Client: The target is a STAS domain-containing protein from Streptomyces.

Target sequence: MSSQVRPSHPDAGAAPSQRAVAEPTPPIHITTYARGGRVTVVVAGEIDLDTAPQLQHAITNALRRSPAGVDVDLDRVPFCDCTGLNALLDGRRCALGQGKTLVVRNAGAAVTRLLALTRTLGPLTSPADASSAVVRQRTLAAAISSP

Starting binder: SRARELAERLGVELEPHEAHLLETLADEGIITEEEMERGMRRYRRIWAEVRRVADDPEAREELRREVLRRLNGAMPPVVLYIFLQTILRELDRL

Modelled complex:
Amino acid sequence: MSSQVRPSHPDAGAAPSQRAVAEPTPPIHITTYARGGRVTVVVAGEIDLDTAPQLQHAITNALRRSPAGVDVDLDRVPFCDCTGLNALLDGRRCALGQGKTLVVRNAGAAVTRLLALTRTLGPLTSPADASSAVVRQRTLAAAISSP
Amino acid sequence: SRARELAERLGVELEPHEAHLLETLADEGIITEEEMERGMRRYRRIWAEVRRVADDPEAREELRREVLRRLNGAMPPVVLYIFLQTILRELDRL
Repeated sequence: MSSQVRPSHPDAGAAPSQRAVAEPTPPIHITTYARGGRVTVVVAGEIDLDTAPQLQHAITNALRRSPAGVDVDLDRVPFCDCTGLNALLDGRRCALGQGKTLVVRNAGAAVTRLLALTRTLGPLTSPADASSAVVRQRTLAAAISSP
Repeated sequence: SRARELAERLGVELEPHEAHLLETLADEGIITEEEMERGMRRYRRIWAEVRRVADDPEAREELRREVLRRLNGAMPPVVLYIFLQTILRELDRL
């Protein structure tokens, strides 16, 4: 167990020898299915430091199997923190580097709030493919002209 | 990395996942370096408050409520929001 130093300062020193959580990896449940050149990664459970690596692994595997990209279904995810957000954003960058997309679907209120507050809701819920440039221009025009 | 360099200049320690997220958001153009700097300065100030109240349970609970209020607010600064979760965890640990 590595000692964790918090981003606190002069007096915060990490608790030396801070021990791991008694339950080393709380489970999340991940299933996948393929359809139409895309793989959907269905996640159930909380995404945090202990479980985000499983999500990251599942996304990476799904990208290898999918010609067009990956959908991440968060309908059954009641909580996601910055580590989960990192996994999603890293997955999106990886997908884009392969000429594919990653799209988050069905996020509940708490996850949607995280994405909105970090300004990642648009990038993660819209296809990153630039093939729909005309559609994006129309969407922006509607938003600007709304009273 | 620009997030780590800025944090070093400001005397702010970042957890690896915080540094990674800030760098990703900056690389994507989602946040600016000015926003990172402002957020880190506010984080440093709040962290100093955590240390001042560490041995005062009533003051800690008041600070905890304020952090929760900011986390649940309608217009939280992006970078500060990321850091407030870490602050909340430390207040819960004490």

Consultant: All structures and binding changes here are computed, reflecting how a prediction rates each variant's interface rather than any measurement.

Client: What do the mutations E15A and T24F do in the first trial?

Consultant: Together they are predicted to be very harmful. Binder position 15 makes no lasting contact either way. Thr24 rests against target Leu89, while Phe24 also reaches Arg93. The binder shifts, losing its Glu28 salt bridge to target Arg92. The ring may be too bulky, though neither mutation is isolated.

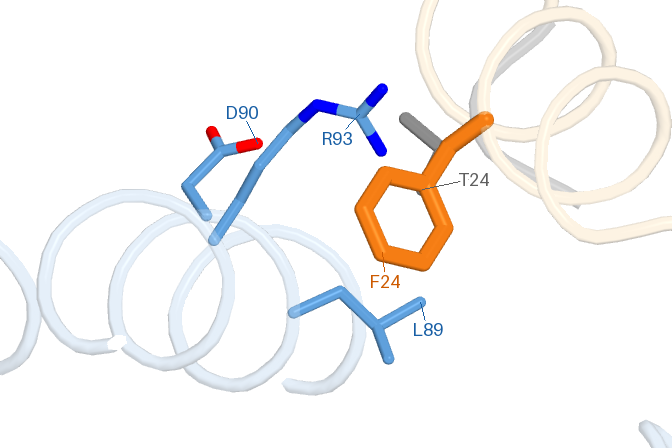
T24F near target Leu89, Asp90 and Arg93, with the old side chain gray, the new one orange and target residues blue. The close-ups each come from a single predicted structure, whose polar contacts are dashed; the text follows the consensus of the predictions, so the two can differ.

Client: And N72Q?

Consultant: It is predicted to be harmless, with no gain. Either amide only grazes target Arg113, so the starting design remains the running best.

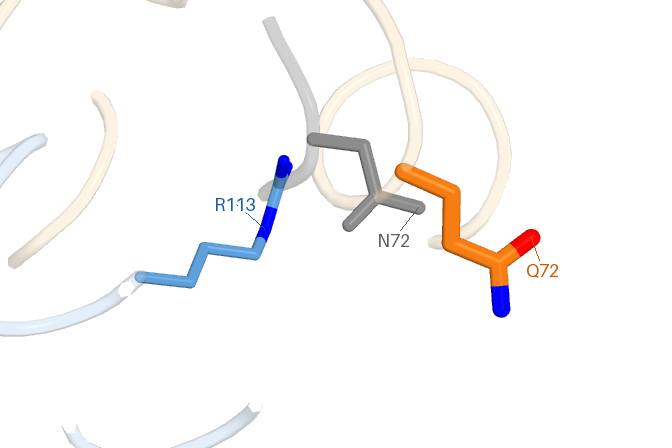
N72Q beside target Arg113.

Client: What about Y43R?

Consultant: This gives a better predicted binder and becomes the running best. Neither side chain holds a contact with the target. The binder repositions, but the contacts don't explain the gain.

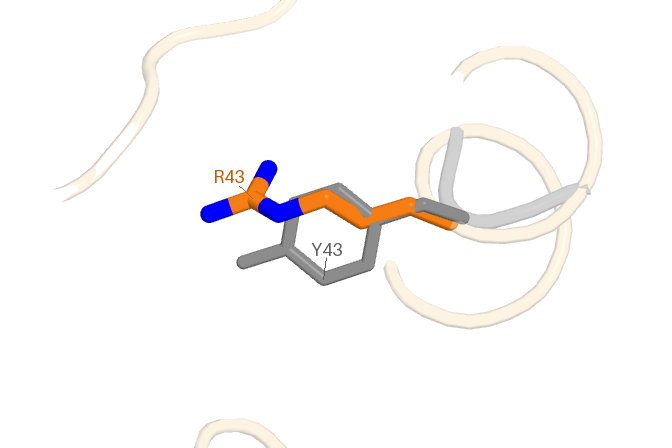
Y43R, with the old binder overlaid on the new pose and no target residue near enough to draw.

Client: With Arg43 carried forward, how does H20N fare?

Consultant: It is predicted to be harmful. Binder His20 lies against target Asn86 and Asp90, hydrogen bonding to the latter. The shorter Asn20 only brushes Asn86 in this pose, and losing those contacts probably accounts for the drop.

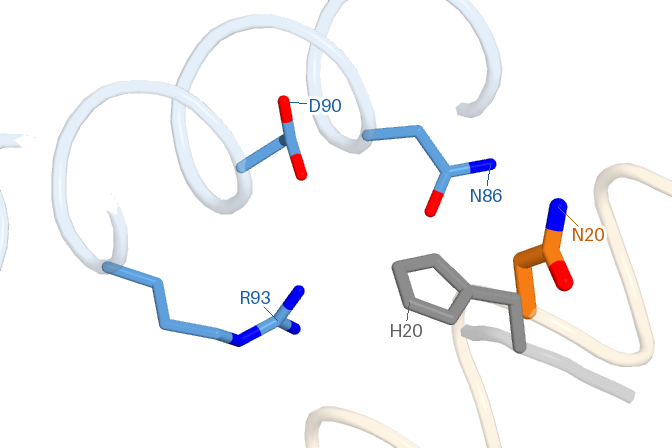
H20N near target Asn86, Asp90 and Arg93.

Client: Suppose E35L comes with Y81R?

Consultant: That variant is a much poorer predicted binder. Leu35 cannot form the salt bridge that Glu35 makes with target Arg119. Binder Tyr81 covers target Leu114, Leu117 and Thr118, whereas Arg81 loses Thr118 and brings positive charge near target Arg113. Either mutation could be costly.

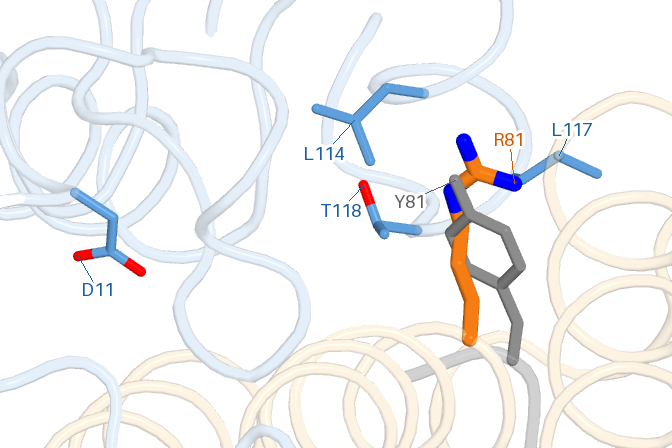
Y81R with target Asp11, Leu114, Leu117 and Thr118.

Client: How about L21S with I30E?

Consultant: The pair is predicted to be harmful. Binder Leu21 nestles against target Cys82, Leu85 and Asn86, while the small, polar Ser21 offers only a hydrogen bond to Asn86. Glu30 keeps Ile30's contact and backbone hydrogen bond with target Arg119. I suspect the lost hydrophobic packing, without being able to separate the mutations.

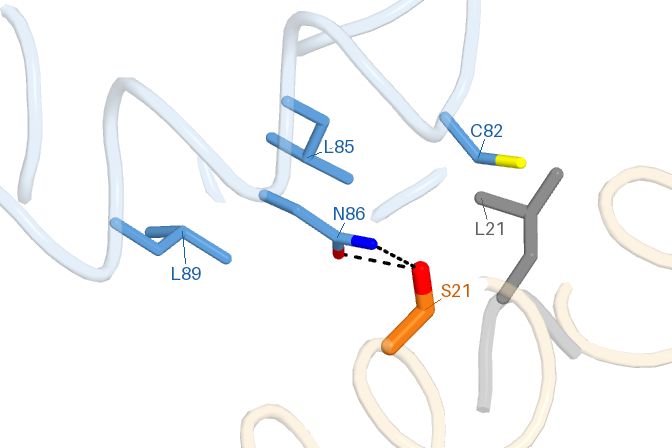
L21S among target Cys82, Leu85, Asn86 and Leu89.

Client: What happens with I82F and L88V?

Consultant: They make a far poorer predicted binder. Binder residue 82 still touches target Cys82, and neither residue at 88 engages the target, but binder Tyr81 loses target Thr118. The larger ring might crowd its neighbour, or Val88 might support the helix less well.

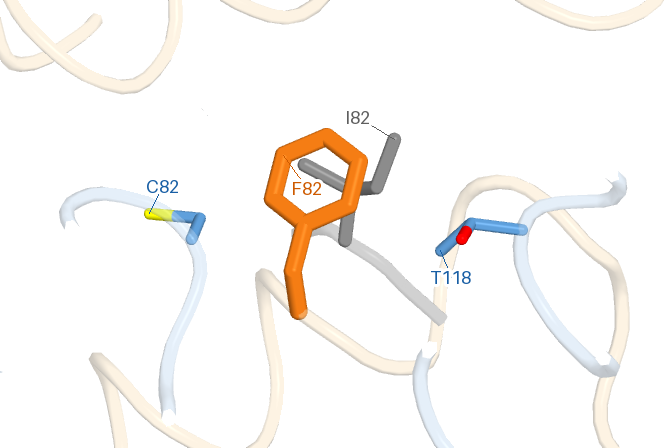
I82F near target Cys82 and Thr118.

Client: And I82V alone?

Consultant: That is predicted to be harmless. Valine keeps the contact with target Cys82, so a slightly smaller branched side chain seems sufficient. Binder Glu28 gains a salt bridge to target Arg93 without net benefit, and Ile82 stays.

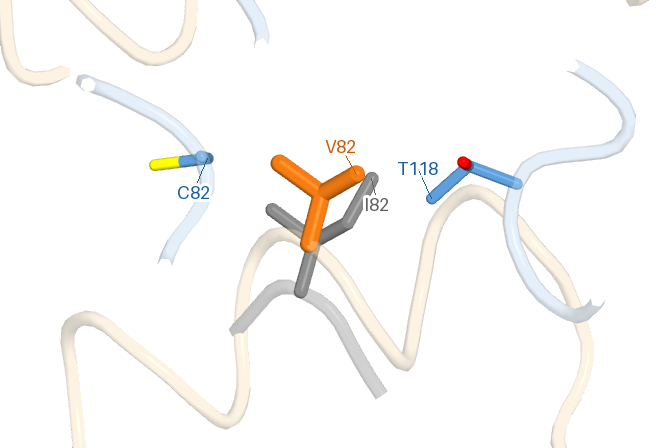
I82V near target Cys82 and Thr118.

Client: What does Y81Q do?

Consultant: The mutation is predicted to be harmful. Binder Gln81 keeps target Leu117 but gives up Leu114 and Thr118. This largely nonpolar patch probably suits a broad ring better than a flexible amide.

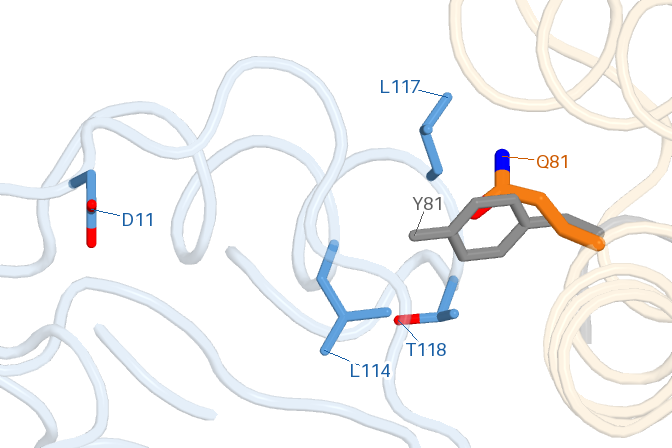
Y81Q with target Asp11, Leu114, Leu117 and Thr118.

Client: How does a trial of H20F and N72L turn out?

Consultant: The result is a poorer predicted binder. Phe20 still meets target Asn86 and Asp90 but cannot hydrogen bond as histidine does, and binder Leu21 loses its backbone hydrogen bond to Asn86. Leu72 gains one to target Arg113. The lost polar contacts are plausible causes, though the mutations come together.

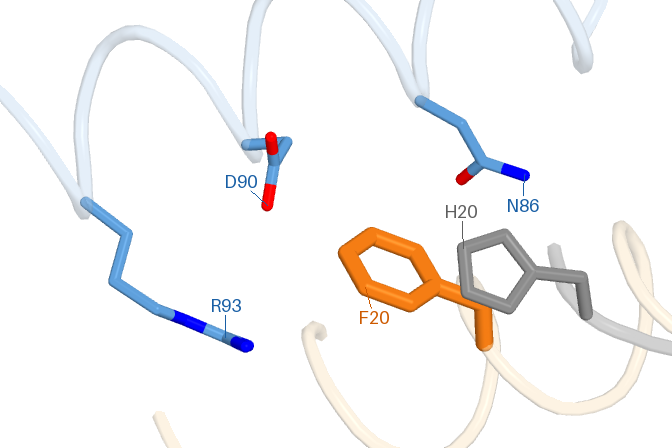
H20F near target Asn86, Asp90 and Arg93.

Client: What about Y81W with R93V?

Consultant: This combination is predicted to be harmful. Binder Trp81 covers the same target Leu114, Leu117 and Thr118 as tyrosine, and binder position 93 stays clear of the target. The binder moves, but these contacts offer no explanation.

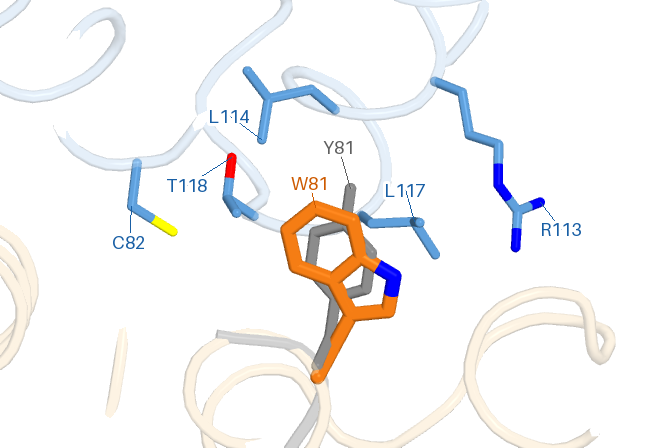
Y81W, with the old binder overlaid on the new pose, near target Cys82, Arg113, Leu114, Leu117 and Thr118.

Client: And T24V?

Consultant: It is predicted to be harmless, leaving the running best unchanged. Valine resembles threonine in shape and keeps the contact with target Leu89, so the hydroxyl appears dispensable here.

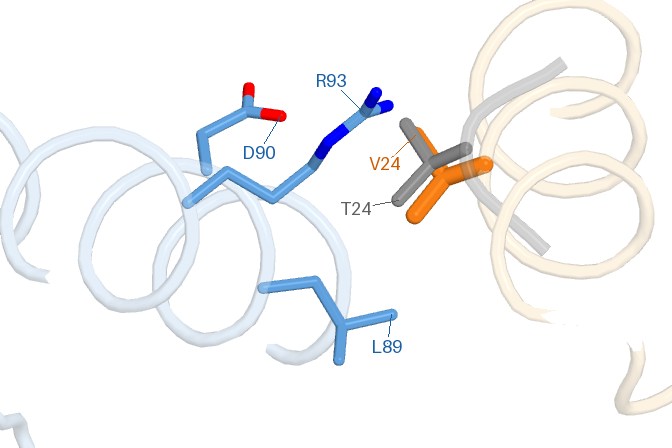
T24V near target Leu89, Asp90 and Arg93.

Client: What if H17W accompanies H20N?

Consultant: Together they are predicted to be helpful, and both enter the running best. Binder His17 touches target Thr83 and makes a backbone hydrogen bond with Asn86; Trp17 gives up that bond but spans Cys82 and Thr83. Asn20 now hydrogen bonds to target Asn86 and Asp90, while binder Tyr81 and Gln85 close in on target Cys82. Since H20N alone is predicted to be harmful, tryptophan may settle the binder where asparagine can reach its partners. No trial tests H17W alone.

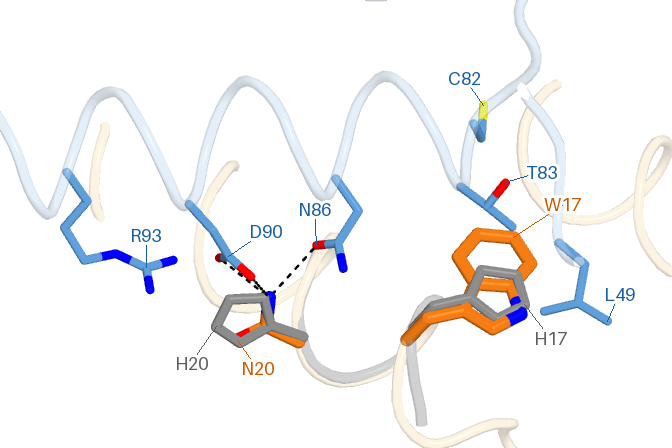
H17W and H20N, with the old binder overlaid on the new pose, near target Leu49, Cys82, Thr83, Asn86, Asp90 and Arg93.

Client: On that background, what do R51E and P76V do?

Consultant: They are predicted to be harmless but bring no advance, so neither is kept. Binder position 51 has no persistent target contact, and Val76 loses only proline's glancing touch on target Leu117.

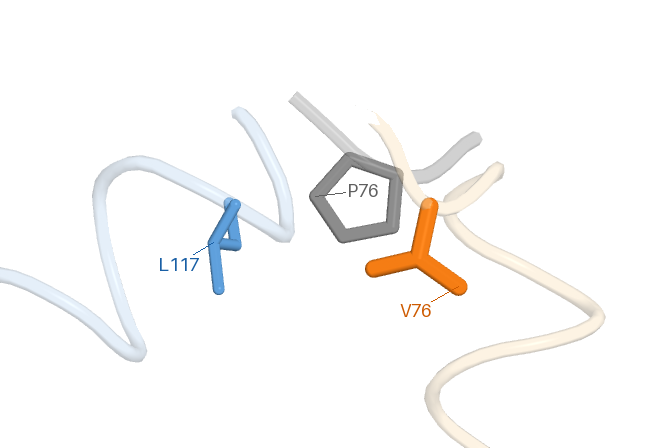
P76V beside target Leu117.

Client: How does V78Q fare?

Consultant: It yields a much poorer predicted binder. Binder Val78 sits against target Thr118 and Arg119. Gln78 keeps both and adds hydrogen bonds to Arg119 and the Thr118 backbone, yet the binder shifts. Those bonds may not repay the cost of fitting a longer, polar side chain there.

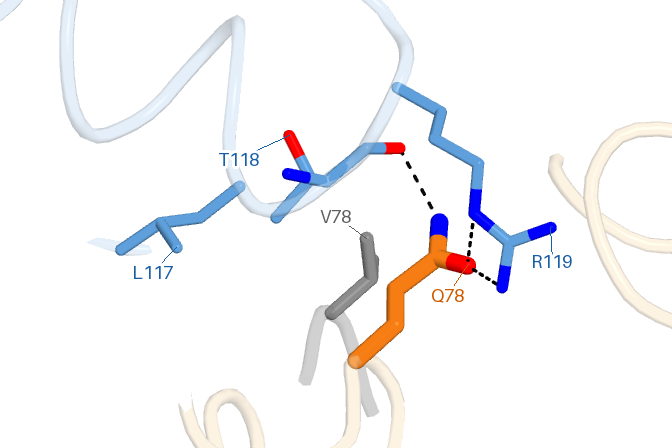
V78Q with target Leu117, Thr118 and Arg119.

Client: And L21Y?

Consultant: This is predicted to be very harmful. Binder Tyr21 keeps leucine's contacts with target Cys82, Leu85 and Asn86 and extends to Leu89, but the binder is displaced. Taken with the serine variant, this suggests a site that fits a medium-sized hydrophobic residue.

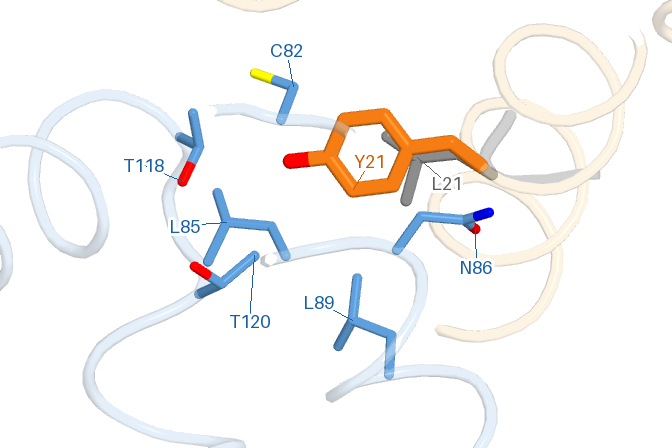
L21Y among target Cys82, Leu85, Asn86, Leu89, Thr118 and Thr120.

Client: What about N20Y?

Consultant: It makes a poorer predicted binder. Tyr20 touches target Asn86 and Asp90 but hydrogen bonds only to Asp90. Binder Leu21 loses its hold on Asn86, and binder Thr24 loses target Arg93. Although binder Trp17 gains a backbone hydrogen bond to Asn86, the ring seems to unsettle this helix's fit.

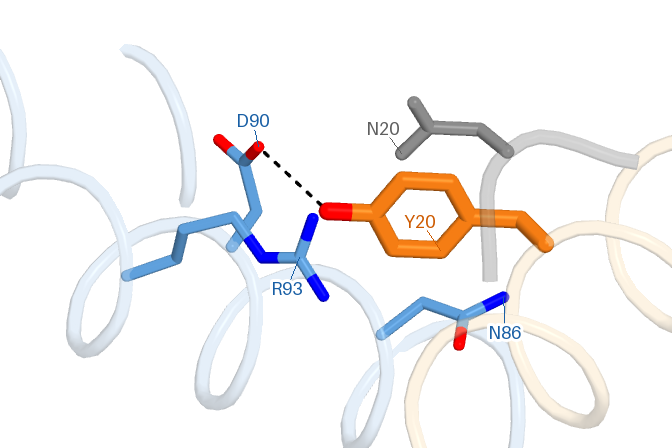
N20Y near target Asn86, Asp90 and Arg93.

Client: Which design is best overall?

Consultant: The one carrying H17W, H20N and Y43R. It is a far better predicted binder than the starting design, and its interface is modelled with confidence.

Final binder: SRARELAERLGVELEPWEANLLETLADEGIITEEEMERGMRRRRRIWAEVRRVADDPEAREELRREVLRRLNGAMPPVVLYIFLQTILRELDRL

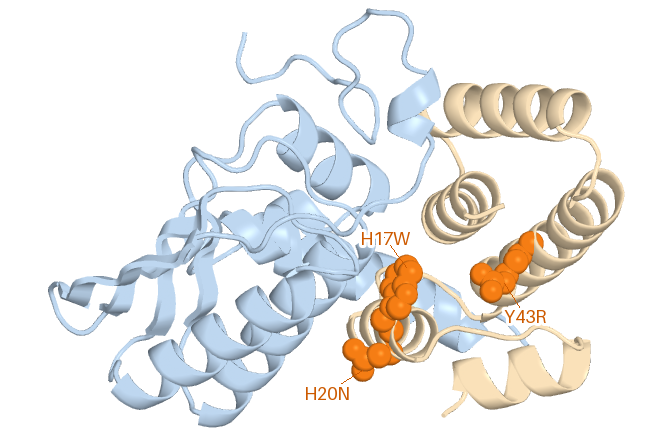
The final complex, with the target pale blue, the binder pale orange and side chains that differ from the start as orange spheres.

Client: So what does this target want from a binder?

Consultant: The predictions favor well-fitted hydrophobic side chains bordered by polar contacts. Along the target helix from Cys82 to Arg93, they favor binder Trp17 paired with Asn20, which hydrogen bonds to target Asn86 and Asp90. Leucine suits binder position 21, and a small branched residue suits 24 and 82.

At target Leu114, Leu117, Thr118 and Arg119, they favor binder Tyr81 and a compact Val78. Binder Glu28 and Glu35 supply salt bridges to target Arg92 and Arg119, though neither is tested alone. Binder Arg43 is favored for reasons the contacts don't reveal, while positions 51, 72 and 76 look tolerant.

The predictions argue against tyrosine at binder positions 20 and 21, glutamine at 78 and 81, and Asn20 without Trp17. Paired mutations also cast doubt on phenylalanine at 20, 24 or 82, serine at 21, and arginine or tryptophan at 81. Extra contacts alone are a poor guide, since Gln78 and Tyr21 both add some while greatly weakening predicted binding.